# Tuning a minibinder against 7,8-dihydroneopterin aldolase

The target is 7,8-dihydroneopterin aldolase from Actinomycetes.

Target sequence: MRDVIRLSGIEVFAHHGVFDHERRDGQIFVVDLEVEYDASDAAQSDDVGHTLDYAAIAQRAAAVVGGEPVNLLEKLCQQVITALWEFERAQAITVTIHKPHAPMPVTLADASVTLRRVRQQ

Starting binder: DDDDDFESEHELKNYKSFLRYARKQISQAKKEGDPELLEATVKRIKRIIKFFANPKVRKKLLKRVEKMVAQ

Predicted starting complex, target first:
């Protein structure tokens, strides 16, 4: 069984990117998270000690995205995943990071990168 | 004194750049003359501020945004 916590629409202002204007001016990044864990104990017990702290996860991811600039969204996604392993119940983490306002050579509604990693045992 | 509240040069740069972003958004909303747009714009900006890691920076940002709205 694969149970999921989903957090969507975390908006963080930051300076990631390779272009000078991105590094100078910054932009909004939108972060979506999917954390896979075994929710069986929490679902049965109704005990907060048996689940993942949604607010802490969101704040930790936002802190990473608000940190030092990187060039690629792939790198940023990996950094977020790496930081979220501190939540011991997380078995797999999927991060999508959007640049909804990035200038593009064609008209787009959005651009994003998704990475998924499974905890190494 | 303001610089003493920042934990790094990057944090200070991020603060200044976000203020420029916020001022542009609020000014544009005011120019359109739609009170619901201004309210939604300010609400979104305050939501983004909540994700700044440093509580001293969040407090500074909220204070500055309230001044932008009042002007």
């Amino acid at each position: 069984m694969r149970d999921v916590i989903r957090l969507s629409g975390i908006e963080v202002f930051a300076h990631h990117g390779v272009f000078d204007h991105e590094r100078r001016d910054g932009q909004i990044f939108v972060v979506d998270l999917e954390v896979e864990y075994d929710a069986s104990d929490a679902a049965q017990s109704d005990d907060v000690g048996h689940t993942l702290d949604y607010a802490a996860i969101a704040q930790r991811a936002a802190a990473v995205v608000g940190g030092e600039p990187v060039n690629l969204l792939e790198k940023l996604c990996q950094q977020v995943i790496t930081a979220l392993w501190e939540f011991e119940r997380a078995q797999a983490i999927t991060v999508t990071i959007h640049k909804p306002h990035a200038p593009m050579p064609v008209t787009l509604a959005d651009a994003s990168v998704t990475l998924r990693r499974v905890r190494q045992q | 004194d303001d610089d003493d509240d920042f934990e790094s040069e990057h944090e200070l740069k991020n603060y200044k750049s976000f203020l420029r972003y916020a001022r542009k958004q609020i000014s544009q909303a005011k120019k359109e003359g739609d009170p619901e747009l201004l309210e939604a714009t300010v609400k979104r900006i305050k939501r983004i501020i909540k994700f700044f890691a440093n509580p001293k920076v969040r407090k500074k940002l909220l204070k500055r945004v309230e001044k932008m709205v009042a002007q």

All structures and outcomes here are computed predictions about the binding interface, not measurements.

## The first helix and its surroundings

Q: How does the binder mutation F18->W change binding relative to the starting design, our first baseline?

A: It erodes predicted binding. F18, in the binder's first helix, rests against target F13. With the bulkier tryptophan, no reliable bound structure emerges.

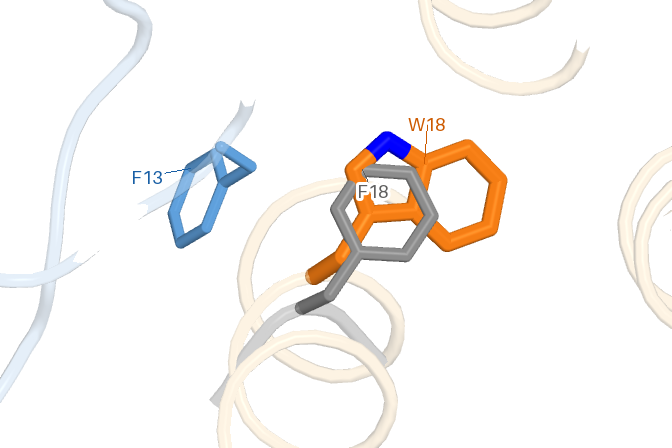
F18->W beside target F13, with the old side chain in gray, the new one in orange and target residues in blue. Each close-up shows one of several predicted models, with close polar atoms joined by dashes; the discussion ignores those that don't recur across predictions.

Q: With N14->Q, would the binder hold on more firmly?

A: No, about as firmly, in the prediction. Binder N14 hydrogen-bonds to target H15 and packs against it. The longer glutamine keeps the packing but bonds to the backbone of target F13 and G66 instead, apparently an even trade.

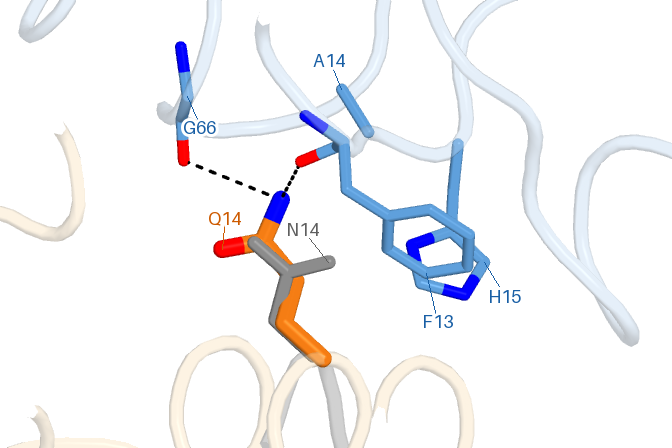
N14->Q near target F13, A14, H15 and G66.

Q: Does N14->I damage the interface?

A: No, predicted binding holds. Isoleucine gives up the hydrogen bond and lies against target F13 and H15. Elsewhere, binder F51 picks up target A58, while binder S17 loses its bond to the backbone of target R24. Nonpolar contact may offset the lost bonds.

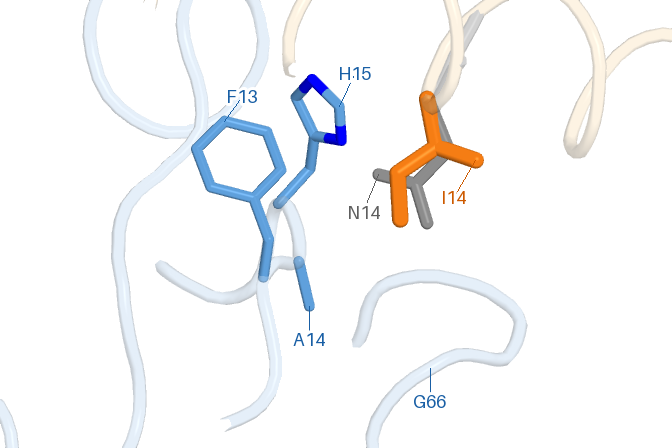
N14->I near target F13, A14, H15 and G66.

Q: What does H10->Q + S17->L + F51->P do to binding?

A: It weakens predicted binding, leaving the binder's placement uncertain. In the baseline, binder H10 lies along the target's G67–P69 loop, S17 bonds to target H15 and R24, and F51 covers target I10 and A62. Leucine cannot make serine's side-chain bonds, and proline may distort the second helix, but the blame cannot be divided.

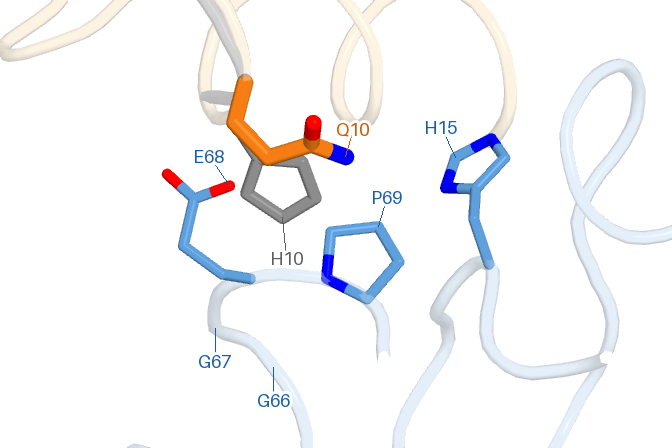
H10->Q near target H15 and G66–P69, with the variant laid onto the baseline's pose.

Q: Would E7->K + H10->N + Q28->K give a firmer hold?

A: Yes, a much firmer one is predicted, and this variant becomes the baseline. Binder H10 bonds to the target's G67 backbone and touches G67, E68 and P69. The compact N10 bonds to the backbones of both G66 and G67 and still touches E68, though binder S17 loses its bond to target R24.

Binder positions 7 and 28 make no lasting target contact before or after, but the lysines add positive charge opposite an acidic target. Either the bonds or the charge could help, and no mutation can be credited alone.

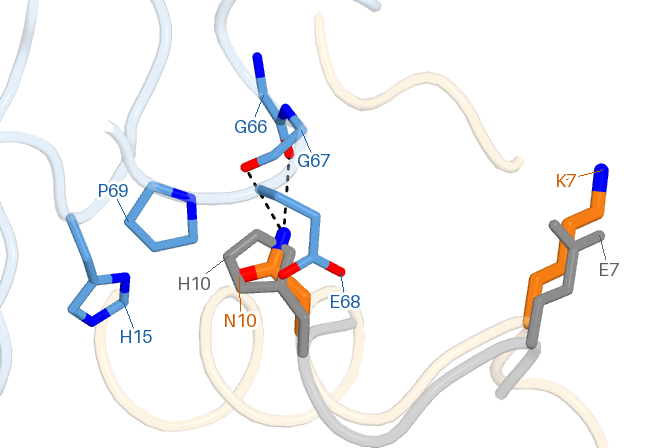
H10->N and E7->K, with target H15 and G66–P69.

Q: Does N14->R harm the interface?

A: No, it benefits predicted binding and is carried forward. In this baseline, binder N14 bonds to target H15 and the G66 backbone. Arginine bonds to the backbones of target F13 and G66 and leans on G66, while binder F51 gains contact with target Q59. Glutamine reached the same backbones earlier without a gain, so arginine's length or charge may matter too.

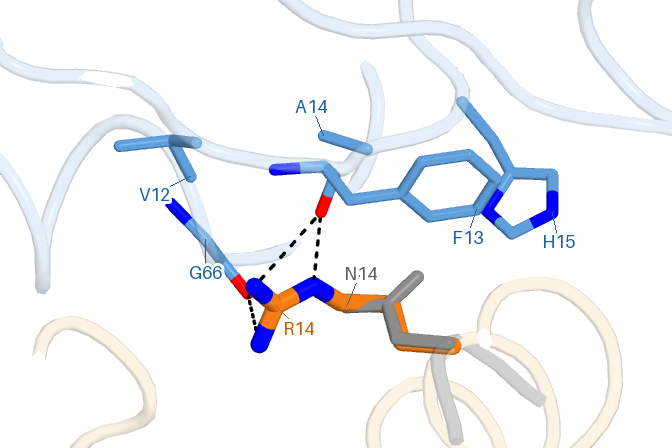
N14->R near target V12–H15 and G66.

Q: How does F18->W affect binding in this newer baseline?

A: It erodes predicted binding again. This time tryptophan is seen against target F13, just like phenylalanine. The contacts do not explain the loss, though the larger ring may fit less well.

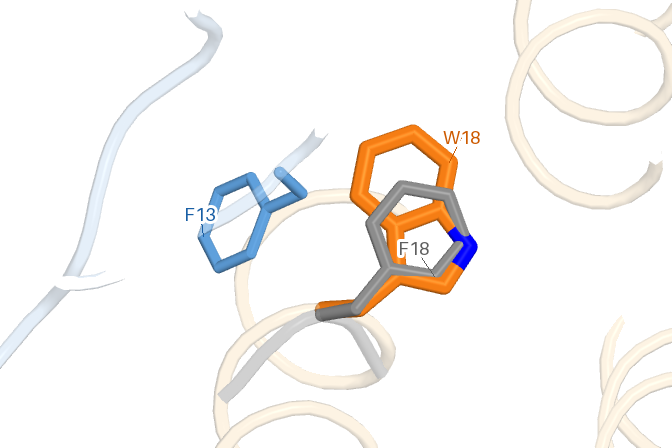
F18->W beside target F13.

## Around target E11, F13 and Q59

Q: Would F18->L + R47->F + I48->F tighten the binder's grip?

A: No, the predicted grip is far weaker, with no dependable binding pose. The variant removes the binder's ring beside target F13, eliminates R47's salt bridge to target E11, and enlarges I48, which sits against target E11 and I28. Any of these could contribute.

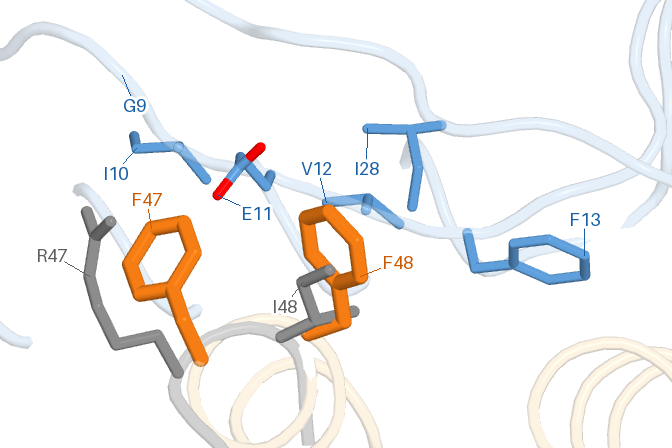
I48->F and R47->F near target E11, F13 and I28, with the variant laid onto the baseline's pose.

Q: Does K50->L damage the interface?

A: No, predicted binding holds, and the baseline keeps K50. This second-helix residue bonds to target Q59 through its own backbone, whereas leucine only grazes Q59. The contact seems peripheral.

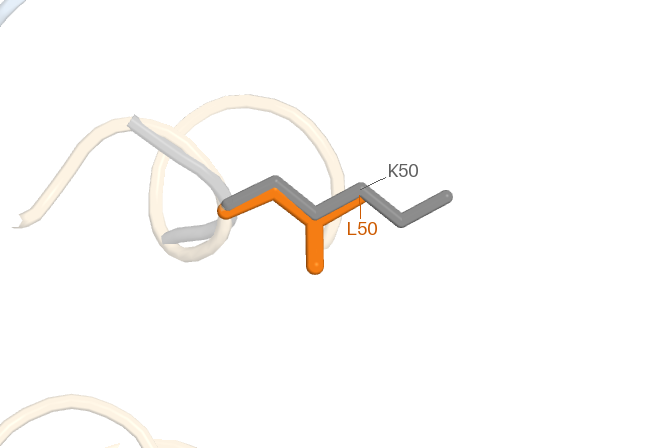
K50->L, with no target residue close enough to be drawn.

Q: What does I48->Y do to binding?

A: It sharply erodes predicted binding. Tyrosine still touches target E11 and I28, but its neighbors rearrange. Binder Y21 loses target I28, R44 loses its salt bridge to target E11, and F51 trades target A58 for E11. New bonds from binder S17 and R20 to the target's R24 backbone do not compensate. The ring may be too large for this spot.

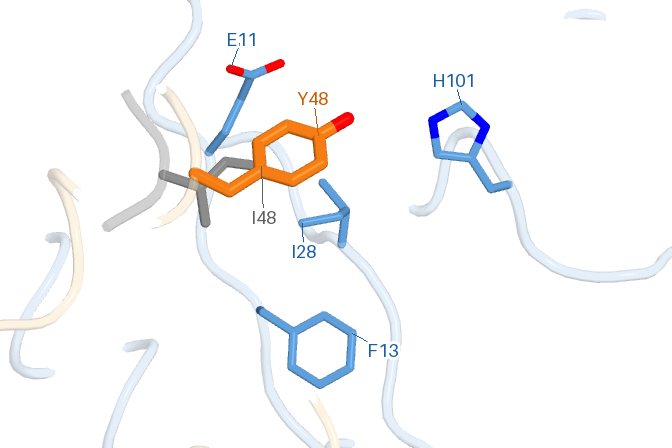
I48->Y near target E11, F13, I28 and H101.

Q: With I48->L, would the binder hold on more firmly?

A: No, far less firmly, according to the prediction. Leucine also meets target E11 and I28, while binder F51 loses target A58 and S17 regains its bond to target R24. These small shifts hardly explain so large a drop. Since leucine matches isoleucine in size, position 48 probably depends on shape, including isoleucine's branch near the backbone.

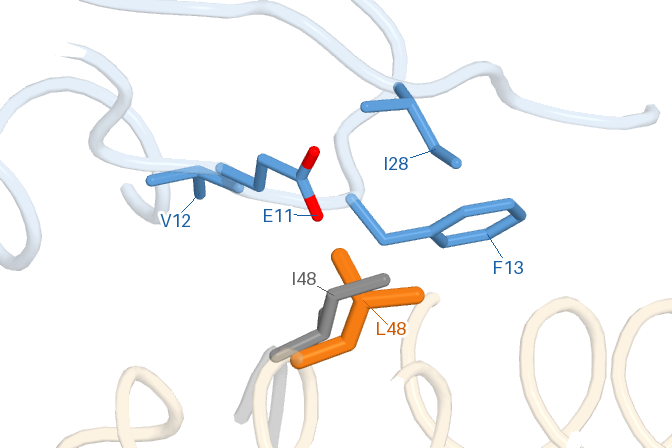
I48->L near target E11, V12, F13 and I28.

## The target strand from I10 to A14

Q: Does R14->L hurt the interface?

A: Yes, predicted binding suffers. Leucine rests on target F13, A14 and H15 but cannot make arginine's backbone bonds. Binder N10 also loses its bond to target G66, and F51 its contact with target Q59. Given isoleucine's earlier tie with asparagine, this looks more like losing arginine's advantage than a penalty for being nonpolar.

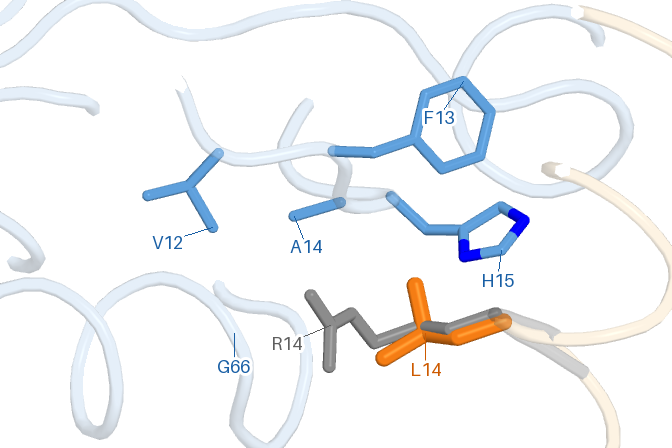
R14->L near target V12–H15 and G66.

Q: How does S17->V + R47->L + I48->K change binding?

A: It severely weakens predicted binding, and no trustworthy complex forms. The binder loses the hydroxyl suited to bonding with target H15, a salt bridge to target E11, and the isoleucine against target E11 and I28. Position 48 is a suspect given its sensitivity, but this variant cannot isolate it.

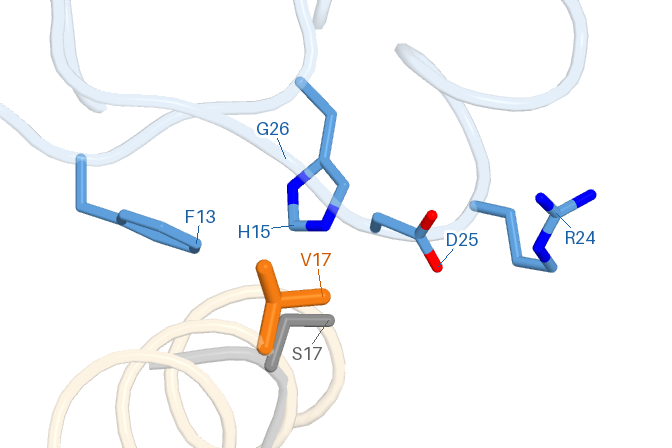
S17->V near target F13, H15 and R24–G26, with the variant laid onto the baseline's pose.

Q: Would F18->S give a firmer hold?

A: No, the predicted hold is much weaker. Serine scarcely reaches target F13, and binder I48 loses contact with target E11. With tryptophan also losing, phenylalanine appears to be the best size tried for covering F13.

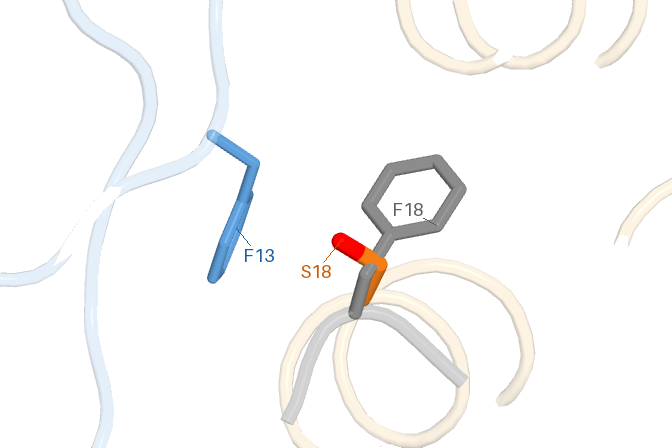
F18->S beside target F13.

Q: Does F51->N damage the interface?

A: No, it improves predicted binding and joins the baseline. Binder F51 spreads over target I10, A58, Q59 and A62. Asparagine gives that up for a hydrogen bond to the backbone of target E11. A small amide probably suits the exposed edge of this strand better than a bulky ring.

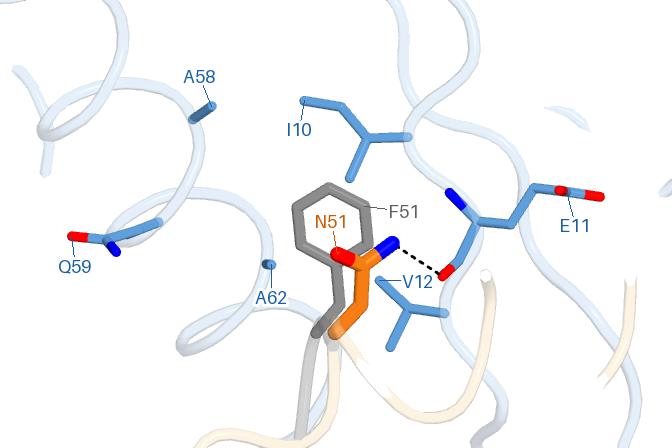
F51->N near target I10–V12, A58, Q59 and A62.

Q: What does R44->D do to binding?

A: It leaves predicted binding about as is, so R44 stays. The binder's arginine forms a salt bridge with target E11, while aspartate makes no persistent contact. That bridge seems dispensable, perhaps because binder R47 also pairs with E11.

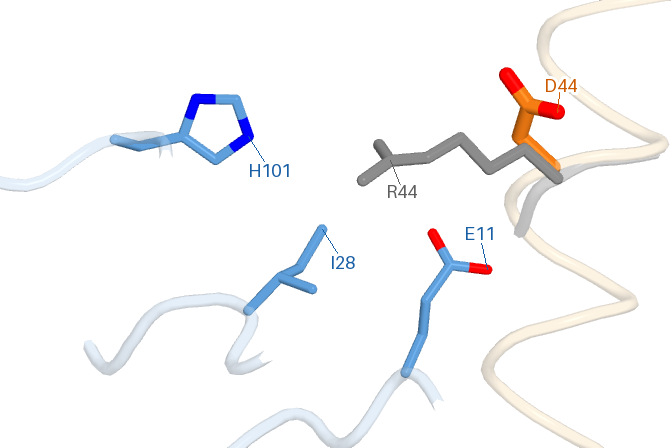
R44->D near target E11, I28 and H101.

## What this target wants

The best design carries E7->K + H10->N + N14->R + Q28->K + F51->N. Its interface is modelled with confidence, and its predicted binding is far better than the starting design's.

Final binder: DDDDDFKSENELKRYKSFLRYARKQISKAKKEGDPELLEATVKRIKRIIKNFANPKVRKKLLKRVEKMVAQ

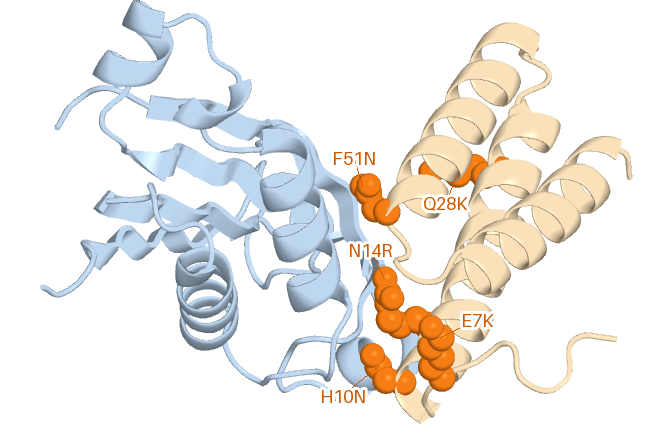
The whole final complex, with the target in pale blue, the binder in pale orange and side chains that differ from the start as orange spheres.

The predictions favor a closely fitted nonpolar center. Binder F18 covers target F13, I48 meets target E11 and I28, and the untested Y21 touches target F13 and I28. Keep phenylalanine at 18, avoiding tryptophan and serine, and keep isoleucine at 48, where even leucine is costly.

Around that center, the predictions favor polar side chains that reach the target's backbone: binder R14 to F13 and G66, and N51 to E11. Binder N10 does likewise at G66 and G67, although its gain came together with two lysines.

Binder S17, bonded to target H15 and R24, and R47, paired with target E11, were changed only in losing combinations, so keeping them is a precaution. Binder K13 meets target H15 and R23 but was never varied. Positions 44 and 50 each tolerate the substitution tried and look like the places with the most freedom.